Engineer: Which surface of the target does the binder cover? The target is a RidA family protein from Phycisphaerales, and the binder is a nanobody.
Target sequence: MPHQRQRVLTGTTWEERNGYARAVRVGPFVYVSGTIAADEAGNIHAPESTFLQTMYALDKIEGALEKLGATKRDVVRTRIFVKHIRNQDDAGRAHLEFFGDLMPCCTMLEVSALASPMALVEIEVDAVIAAELPGG
Starting nanobody sequence: QVQLQESGGGLVQAGGSLRLSCAASGTIDNVLYEGWYRQAPGKEREFVATITPGGTTYYADSVKGRFTISRDNAKNTVYLQMNSLKPEDTAVYYCAVFGRILKGPDYWGQGTQVTVSS

In silico complex, binder last:
Amino acid sequence: MPHQRQRVLTGTTWEERNGYARAVRVGPFVYVSGTIAADEAGNIHAPESTFLQTMYALDKIEGALEKLGATKRDVVRTRIFVKHIRNQDDAGRAHLEFFGDLMPCCTMLEVSALASPMALVEIEVDAVIAAELPGG
Amino acid sequence: QVQLQESGGGLVQAGGSLRLSCAASGTIDNVLYEGWYRQAPGKEREFVATITPGGTTYYADSVKGRFTISRDNAKNTVYLQMNSLKPEDTAVYYCAVFGRILKGPDYWGQGTQVTVSS
């Protein structure tokens, strides 16, 4: 029983039906589920642009981190799943814009499909709030 | 309350140049990105160019190498330099500012007409 587990839910029926949260925190460790550029109505933002969808998805991820007391400075790993590898540089440029010199670990790879047909990118992140690690 | 105003549109011969301006009436906080869109008669609005707060730019394939987006922060103004214009670039051009999710609103200008004659 995860007594120290904090969750972020965004109100989708899929979170409850499939048993997952937008983000989870256990102590200093924060994990954000795969996130696509869907708005509150479920429409995909900028459906023709991997760059803009990556910007949008990272902004959603930042919101989820903040709800759990983390910031993008705490991100240690990103995983970027693109629908078309030819667009890897567009996702990479948005990732650079977002993280700057923070330089988290990153994996980027092509997938055959994402859960929404208009989604061009999905991103998950792992974060560690270093100030809350044992020893400081 | 903040308004975006486009200017610089007009009639131009194919191969010519125009520079569009989008002036904001005040400072906009919590910007995710800003840019230019266009809508030709009978068509859906389409993306043209974007610039982020960090200065990263991104262009639609149809305008790469011909159009350049830039920003003058002191003037709260975004520009679109349009070179080598083609009749297919004829449209109403809109500037837009997109706010960070749940932290700022989106803003759209009212549009400026660009007409490229052959």

Analyst: Mostly a helical one, where the target's Phe51, Leu52, Met55 and Tyr56 offer greasy and aromatic surface and its Asp59, Glu62, Glu66 and Glu97 bring negative charge. Loop residues, including the target's His45 and Ser49, complete the site. In the starting model, the binder's CDR1 residues Leu32 and Tyr33 and its CDR2 lie over the greasy part, while Arg100 and Lys103 of CDR3 form salt bridges with the acids. Numbers simply count along each chain. Every effect discussed here rests on how a structure prediction model rates the interface, so structures and outcomes alike are computed, not measured.

Engineer: Trial 1 makes three mutations in the starting design: isoleucine in place of Asp29 in CDR1, with arginine in place of Gly54 and glutamine in place of Thr57 in CDR2. Do they weaken or strengthen predicted binding to the target?

Analyst: They strengthen it, by the prediction, and the triple mutant becomes the working design. The backbone at 54 already hydrogen-bonds to the target's Glu97. The new arginine side chain adds a bond to that residue's backbone and packs against it, and its positive charge plausibly suits an acidic neighbor. Position 57 keeps its backbone bond to the target's Arg93, and position 29 has no steady contact before or after. The mutations came together, so none can claim the gain.

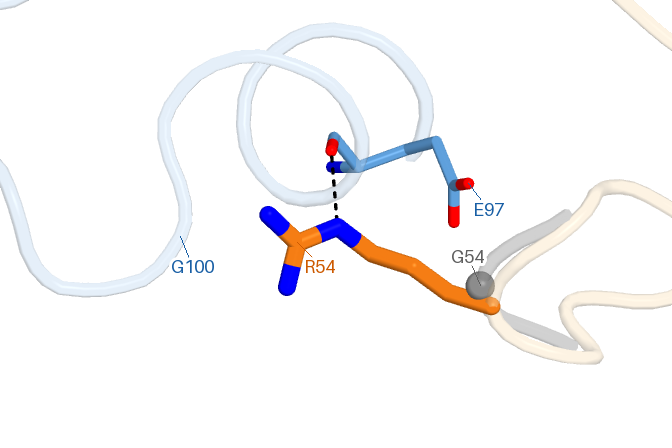
Arginine in place of Gly54, with the old side chain in gray, the new one in orange, and the target's Glu97 and Gly100 in blue. Throughout, dashed lines are the polar contacts of just the one model drawn; the description keeps to bonds found in a majority of the models.

Engineer: Trial 2 changes CDR2 again: tryptophan in place of Thr50, asparagine in place of Pro53 and lysine in place of Arg54. Does predicted binding survive intact?

Analyst: No, it is predicted to weaken greatly, and the working design stays as it was. Thr50 had packed on the target's Phe51 and Leu52, Pro53 had only grazed Glu97, and Arg54 had held Glu97. With all three changed, the model settles on no reliable arrangement, so there are no new contacts to read. Tryptophan's bulk in place of a small threonine is one possible cause, but this trial can't separate the three.

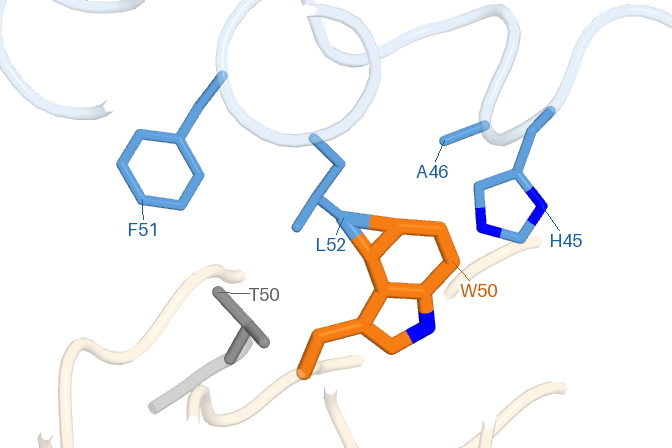
Tryptophan in place of Thr50, near the target's His45, Ala46, Phe51 and Leu52.

Engineer: Trial 3 puts phenylalanine in place of Tyr33 in CDR1, threonine in place of Gln57 in CDR2 and proline in place of Ile101 in CDR3. How do these substitutions alter the predicted interaction?

Analyst: It is greatly diminished in the prediction, and the working design is kept. Phe33 still packs on the target's His45 and Leu52 but loses tyrosine's hydrogen bond to His45. Position 57 loses its backbone bond to Arg93. Pro101 still packs on the target's Tyr56, Asp59 and Lys60, yet the backbone bond to Asp59 is gone, as expected of a residue with no backbone N-H to offer. How much each loss matters is unresolved.

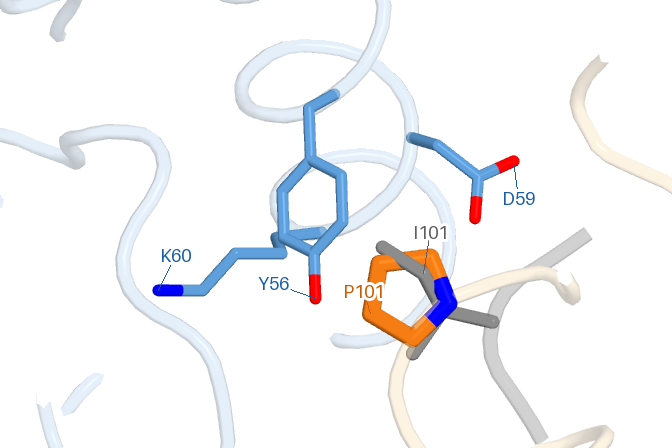
Proline in place of Ile101, beside the target's Tyr56, Asp59 and Lys60.

Engineer: Trial 4 combines glycine in place of Tyr33, tryptophan in place of Arg54 and tyrosine in place of Phe98 in CDR3. Is binding predicted to weaken or strengthen?

Analyst: It weakens by a large margin in the prediction, so the working design doesn't change. Before, Tyr33 bonded to the target's His45 and packed on Leu52, Arg54 held Glu97, and Phe98 packed on His45. The model finds no dependable pose for the variant. Glycine removes a whole side chain from the greasy area, which probably hurts, though the other two mutations may share the blame.

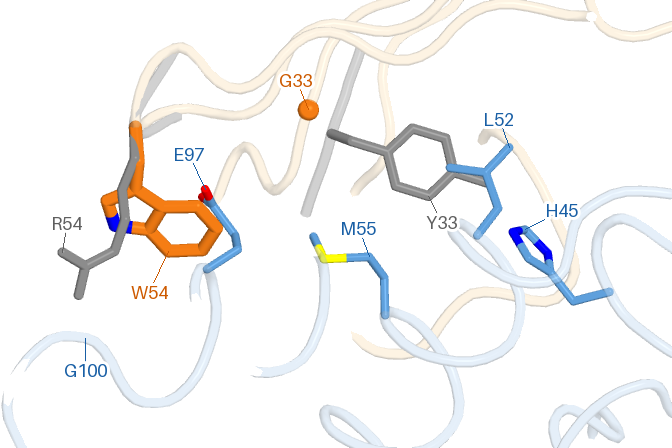
Tryptophan in place of Arg54 and glycine in place of Tyr33, laid onto the earlier design's pose, with the target's His45, Leu52, Met55, Glu97 and Gly100.

Engineer: Trial 5 is a single mutation in CDR2, serine in place of Tyr58. Does predicted binding survive it intact?

Analyst: Yes, and it is predicted to improve, so this variant becomes the working design. That is surprising from the contacts alone. Tyr58 had packed on the target's Ser49, Phe51 and Asp90 and hydrogen-bonded to Asp90; Ser58 keeps only the packing on Phe51. Nearby, Thr50 loses its packing on Phe51 and Arg54 its hydrogen bonds to Glu97. Nothing in the contact list explains the gain.

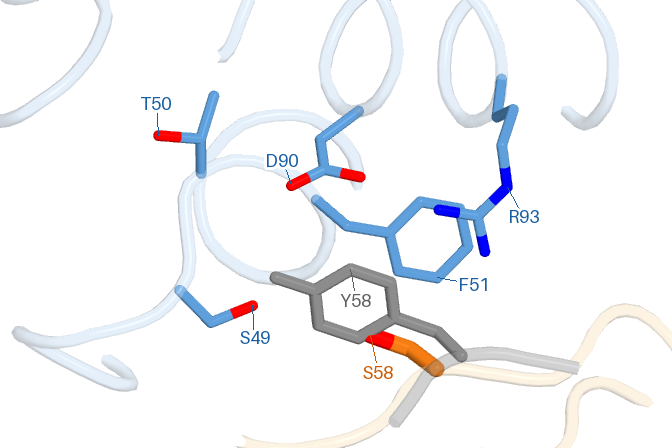
Serine in place of Tyr58, with the target's Ser49, Thr50, Phe51, Asp90 and Arg93.

Engineer: Trial 6 pairs tyrosine in place of Thr52 in CDR2 with tyrosine in place of Phe98. How is the interaction predicted to change?

Analyst: It is severely diminished in the model, and the working design stands. Thr52 had packed on the target's Phe51 and Glu97 and hydrogen-bonded to Glu97, while Phe98 had packed on His45. No trustworthy pose emerges for the pair. Tyrosine is much larger than threonine and may not fit at 52, but the change at 98 clouds that reading.

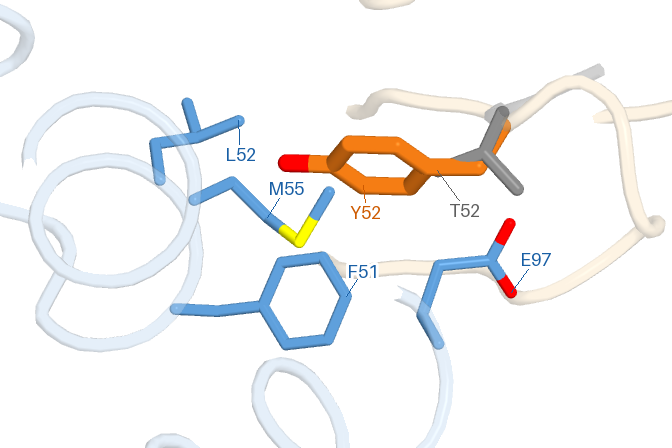
Tyrosine in place of Thr52, near the target's Phe51, Leu52, Met55 and Glu97.

Engineer: Trial 7 tests valine in place of Leu32 in CDR1. Does it weaken or strengthen predicted binding?

Analyst: It weakens it greatly, by the prediction, so Leu32 remains in the working design. Leucine packs on the target's Met55 and Asp59; valine makes only slight contact with either. Both are greasy, so the likely problem is size: valine is smaller and fills less space. Arg100 gains some packing on the target's Glu62, without rescuing the design.

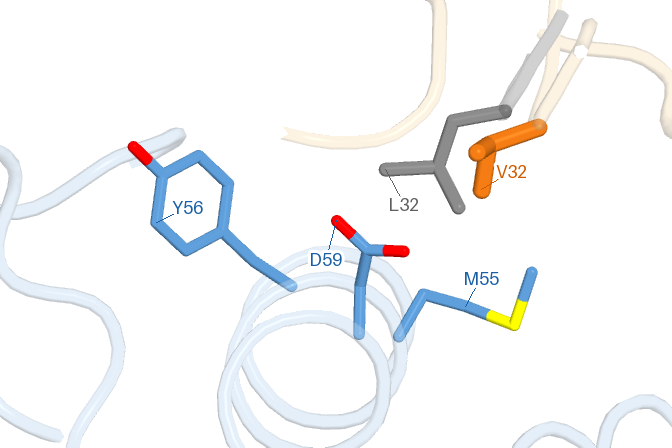
Valine in place of Leu32, facing the target's Met55, Tyr56 and Asp59.

Engineer: Trial 8 changes CDR3 twice: isoleucine in place of Phe98 and glycine in place of Leu102. Does predicted binding come through intact?

Analyst: Yes, and it is predicted to get better, so the double mutant becomes the working design. Ile98 still packs on the target's His45, as phenylalanine did. Leu102 had made only marginal contact with Glu40, and Gly102 makes none that lasts. It seems an aromatic ring isn't required at 98, but the contacts don't account for the gain, which belongs to the pair.

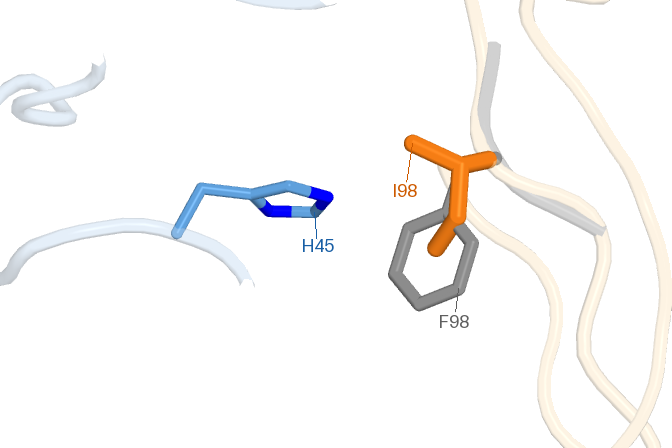
Isoleucine in place of Phe98, beside the target's His45.

Engineer: Trial 9 places leucine at 52, in place of Thr52. What does that do to the predicted interaction?

Analyst: The interaction is diminished in the prediction, and threonine stays in the working design. Leu52 packs on the target's Phe51, Met55 and Glu97, and the binder's Thr50 regains packing on Phe51. What disappears is the hydrogen bond between Thr52 and the target's Glu97. Leucine's side chain can't hydrogen-bond, so the extra greasy contact apparently doesn't repay that loss.

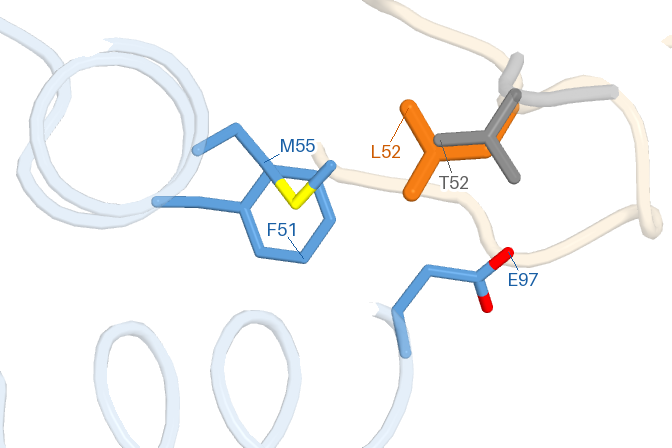
Leucine in place of the binder's Thr52, with the target's Phe51, Met55 and Glu97.

Engineer: Trial 10 returns to 98, with asparagine in place of Ile98. Would binding be expected to weaken or strengthen?

Analyst: It weakens in the prediction, so the working design keeps Ile98. Isoleucine packs on the target's His45, while asparagine hardly reaches it. Asparagine is polar and offers less greasy surface, the likeliest reason for the drop.

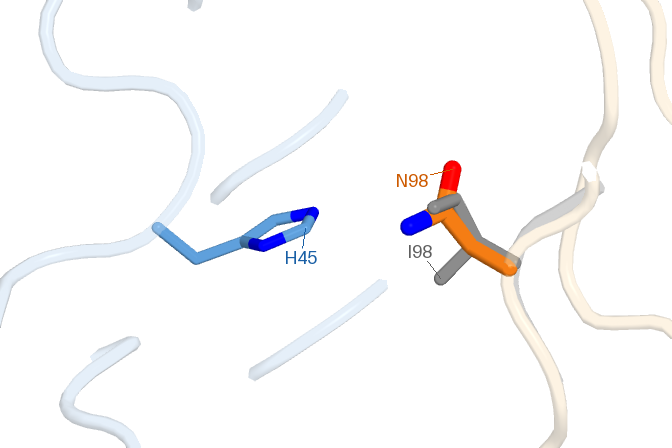
Asparagine in place of Ile98, near the target's His45.

Engineer: Trial 11 combines tryptophan in place of Tyr33 with alanine in place of Lys103 in CDR3. Does predicted binding survive?

Analyst: No, it is predicted to weaken, and the working design is unchanged. Trp33 packs on the target's Leu52, Met55 and Tyr56 but gives up tyrosine's contacts with His45, including the hydrogen bond. Ala103 loses the salt bridge to Glu66, since alanine carries no charge. Leu32 also loses packing on Met55, and Ile98 on His45. Either mutation could be responsible.

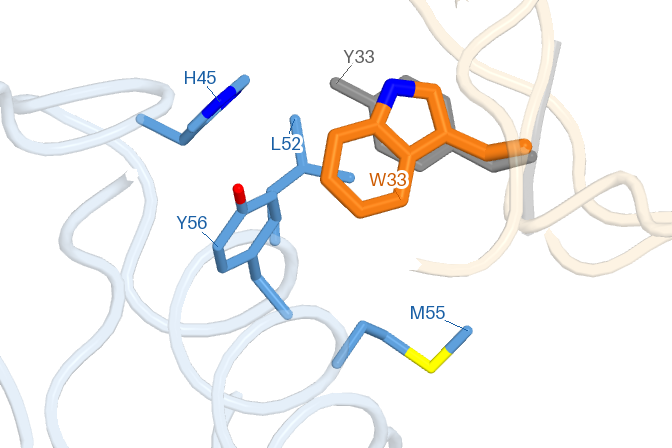
Tryptophan in place of Tyr33, with the target's His45, Leu52, Met55 and Tyr56.

Engineer: Trial 12 sets lysine in place of Gln57. How does it alter the predicted interaction?

Analyst: It leaves the interaction essentially unaltered in the prediction, and the working design is retained. The backbone bond from 57 to the target's Arg93 is lost, leaving lysine in only fleeting contact there. That bond therefore seems to contribute little.

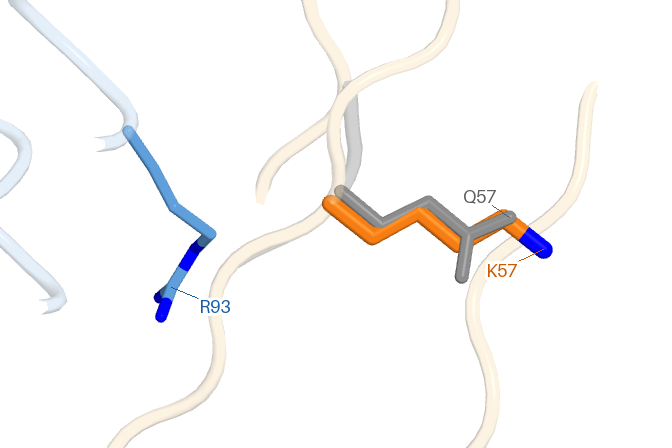
Lysine in place of Gln57, near the target's Arg93.

Engineer: Trial 13 puts phenylalanine at two neighboring CDR1 positions, in place of Leu32 and of Tyr33. Is binding predicted to weaken or strengthen?

Analyst: It weakens sharply in the model, so both original residues stay in the working design. Phe32 keeps packing on the target's Met55 and Asp59 but loses Tyr56. Phe33 packs on Leu52 and Met55 but loses His45, hydrogen bond included. The whole pose shifts, and Thr52 and Ile101 lose packing too. Phenylalanine can't replace tyrosine's hydroxyl, but the larger ring at 32 may matter as well.

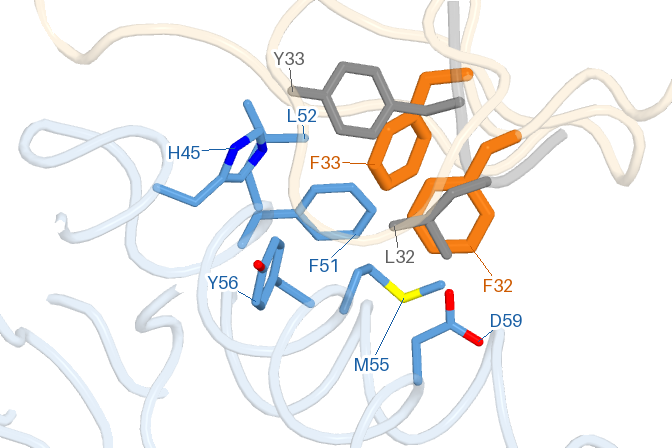
Phenylalanine in place of Tyr33 and of Leu32, with the target's His45, Phe51, Leu52, Met55, Tyr56 and Asp59.

Engineer: Trial 14 tries serine in place of Leu32. Does binding hold up in the prediction?

Analyst: No, it is predicted to weaken greatly, and the working design keeps leucine. Leu32 packs on the target's Met55, Tyr56 and Asp59; serine has little more than a touch on Met55. A small polar side chain is a poor stand-in for a greasy one here. Tyr33 and Ile98 also lose packing on His45.

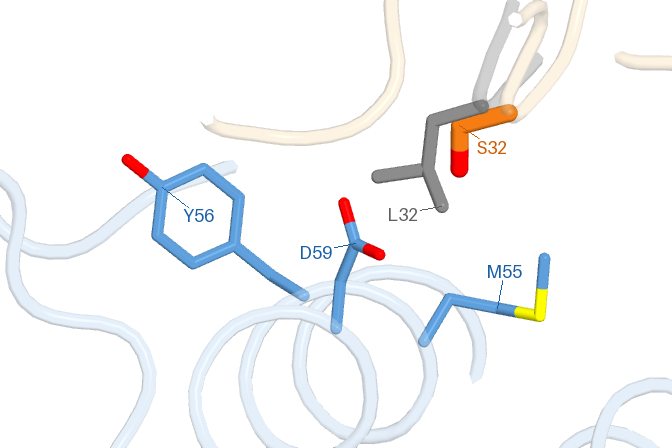
Serine in place of Leu32, facing the target's Met55, Tyr56 and Asp59.

Engineer: Trial 15 removes a charge in CDR3, with glycine in place of Arg100. How does the predicted interaction respond?

Analyst: It is diminished, by the prediction, and Arg100 stays in the working design. Arginine forms salt bridges with the target's Asp59 and Glu62; glycine has no side chain to do so, the probable cause of the loss. Ile101 moves its packing from Asp59 to Asp39 and Glu40, and Lys103 picks up packing on Asp59, but these gains don't make up the difference.

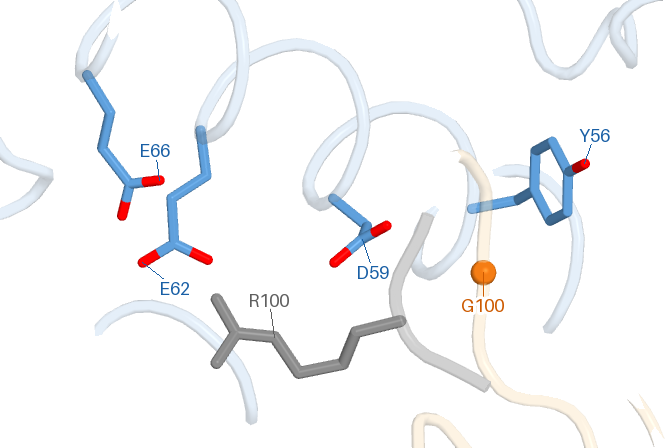
Glycine in place of Arg100, near the target's Tyr56, Asp59, Glu62 and Glu66.

Engineer: Trial 16 tests arginine in place of Thr50, alone. Does it weaken or strengthen predicted binding?

Analyst: It weakens it drastically in the prediction, so threonine remains in the working design. Thr50 packs on the target's Leu52, and with arginine there the model no longer gives a reliable pose. A long, charged side chain probably suits this greasy spot badly.

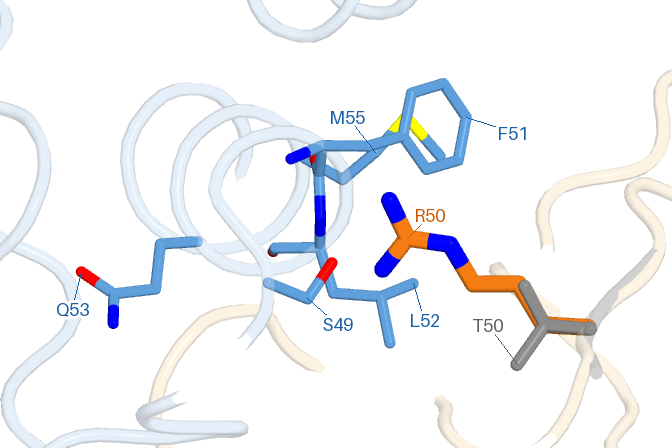
Arginine in place of the binder's Thr50, laid onto the earlier design's pose, with the target's Ser49, Phe51, Leu52, Gln53 and Met55.

Engineer: Trial 17 joins phenylalanine in place of Tyr33, arginine in place of Ser58 and serine in place of Arg100. Does predicted binding survive intact?

Analyst: No, it is predicted to fall steeply, and the working design stands. At stake were Tyr33's contacts with the target's His45 and Leu52, Ser58's packing on Phe51, and Arg100's salt bridges to Asp59 and Glu62. The model gives no dependable pose. Losing the charge at 100 likely contributes, but the shares can't be divided.

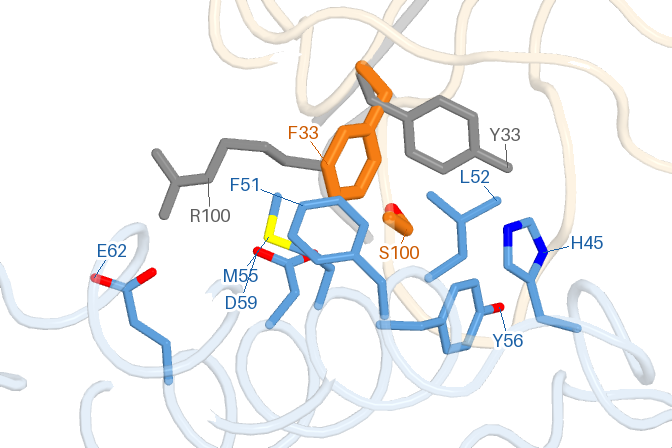
Serine in place of Arg100 and phenylalanine in place of Tyr33, laid onto the earlier design's pose, with the target's His45, Phe51, Leu52, Met55, Tyr56, Asp59 and Glu62.

Engineer: Which design finishes best, and how does it compare with the start?

Analyst: The working design left by trial 8, predicted to be far better than the start. It carries Ile29, Arg54, Gln57, Ser58, Ile98 and Gly102.
Final sequence: QVQLQESGGGLVQAGGSLRLSCAASGTIINVLYEGWYRQAPGKEREFVATITPRGTQSYADSVKGRFTISRDNAKNTVYLQMNSLKPEDTAVYYCAVIGRIGKGPDYWGQGTQVTVSS

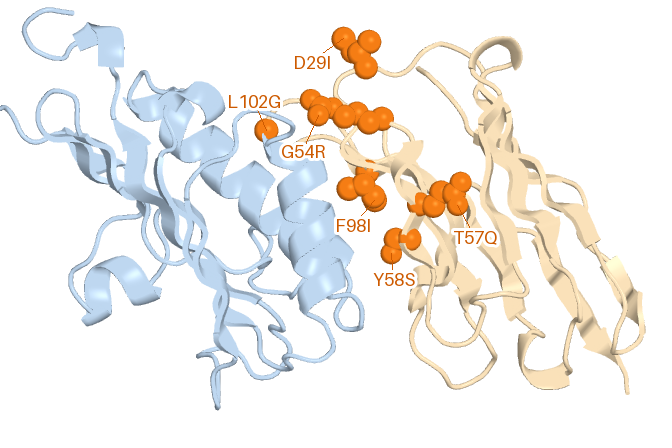
The whole final complex, target in pale blue and binder in pale orange, with the side chains that differ from the start as orange spheres.

Engineer: So what does this target want from a binder?

Analyst: The predictions favor a greasy CDR1 contact, small CDR2 residues and a positive CDR3. At 32, leucine suits the target's Met55, Tyr56 and Asp59; valine and serine each fail alone. At 33, tyrosine bonds to His45 and packs on Leu52. Every replacement tried there does worse, though always alongside other mutations.

In CDR2, keep 50 small: arginine alone is very costly. Keep threonine at 52, where leucine loses the bond to Glu97. Arginine at 54 is a reasonable partner for Glu97, but its own effect was never isolated. Serine beats tyrosine at 58, and 57 tolerates lysine.

In CDR3, 98 needs a greasy side chain against His45, not asparagine. Arginine at 100 should stay to pair with Asp59 and Glu62. Lys103 pairs with Glu66, and Ile101 bonds to Asp59 through its backbone; both look worth keeping, though each was changed only in company.

Above all, avoid shrinking the contact at 32, adding bulk at 50, or removing the positive charge at 100.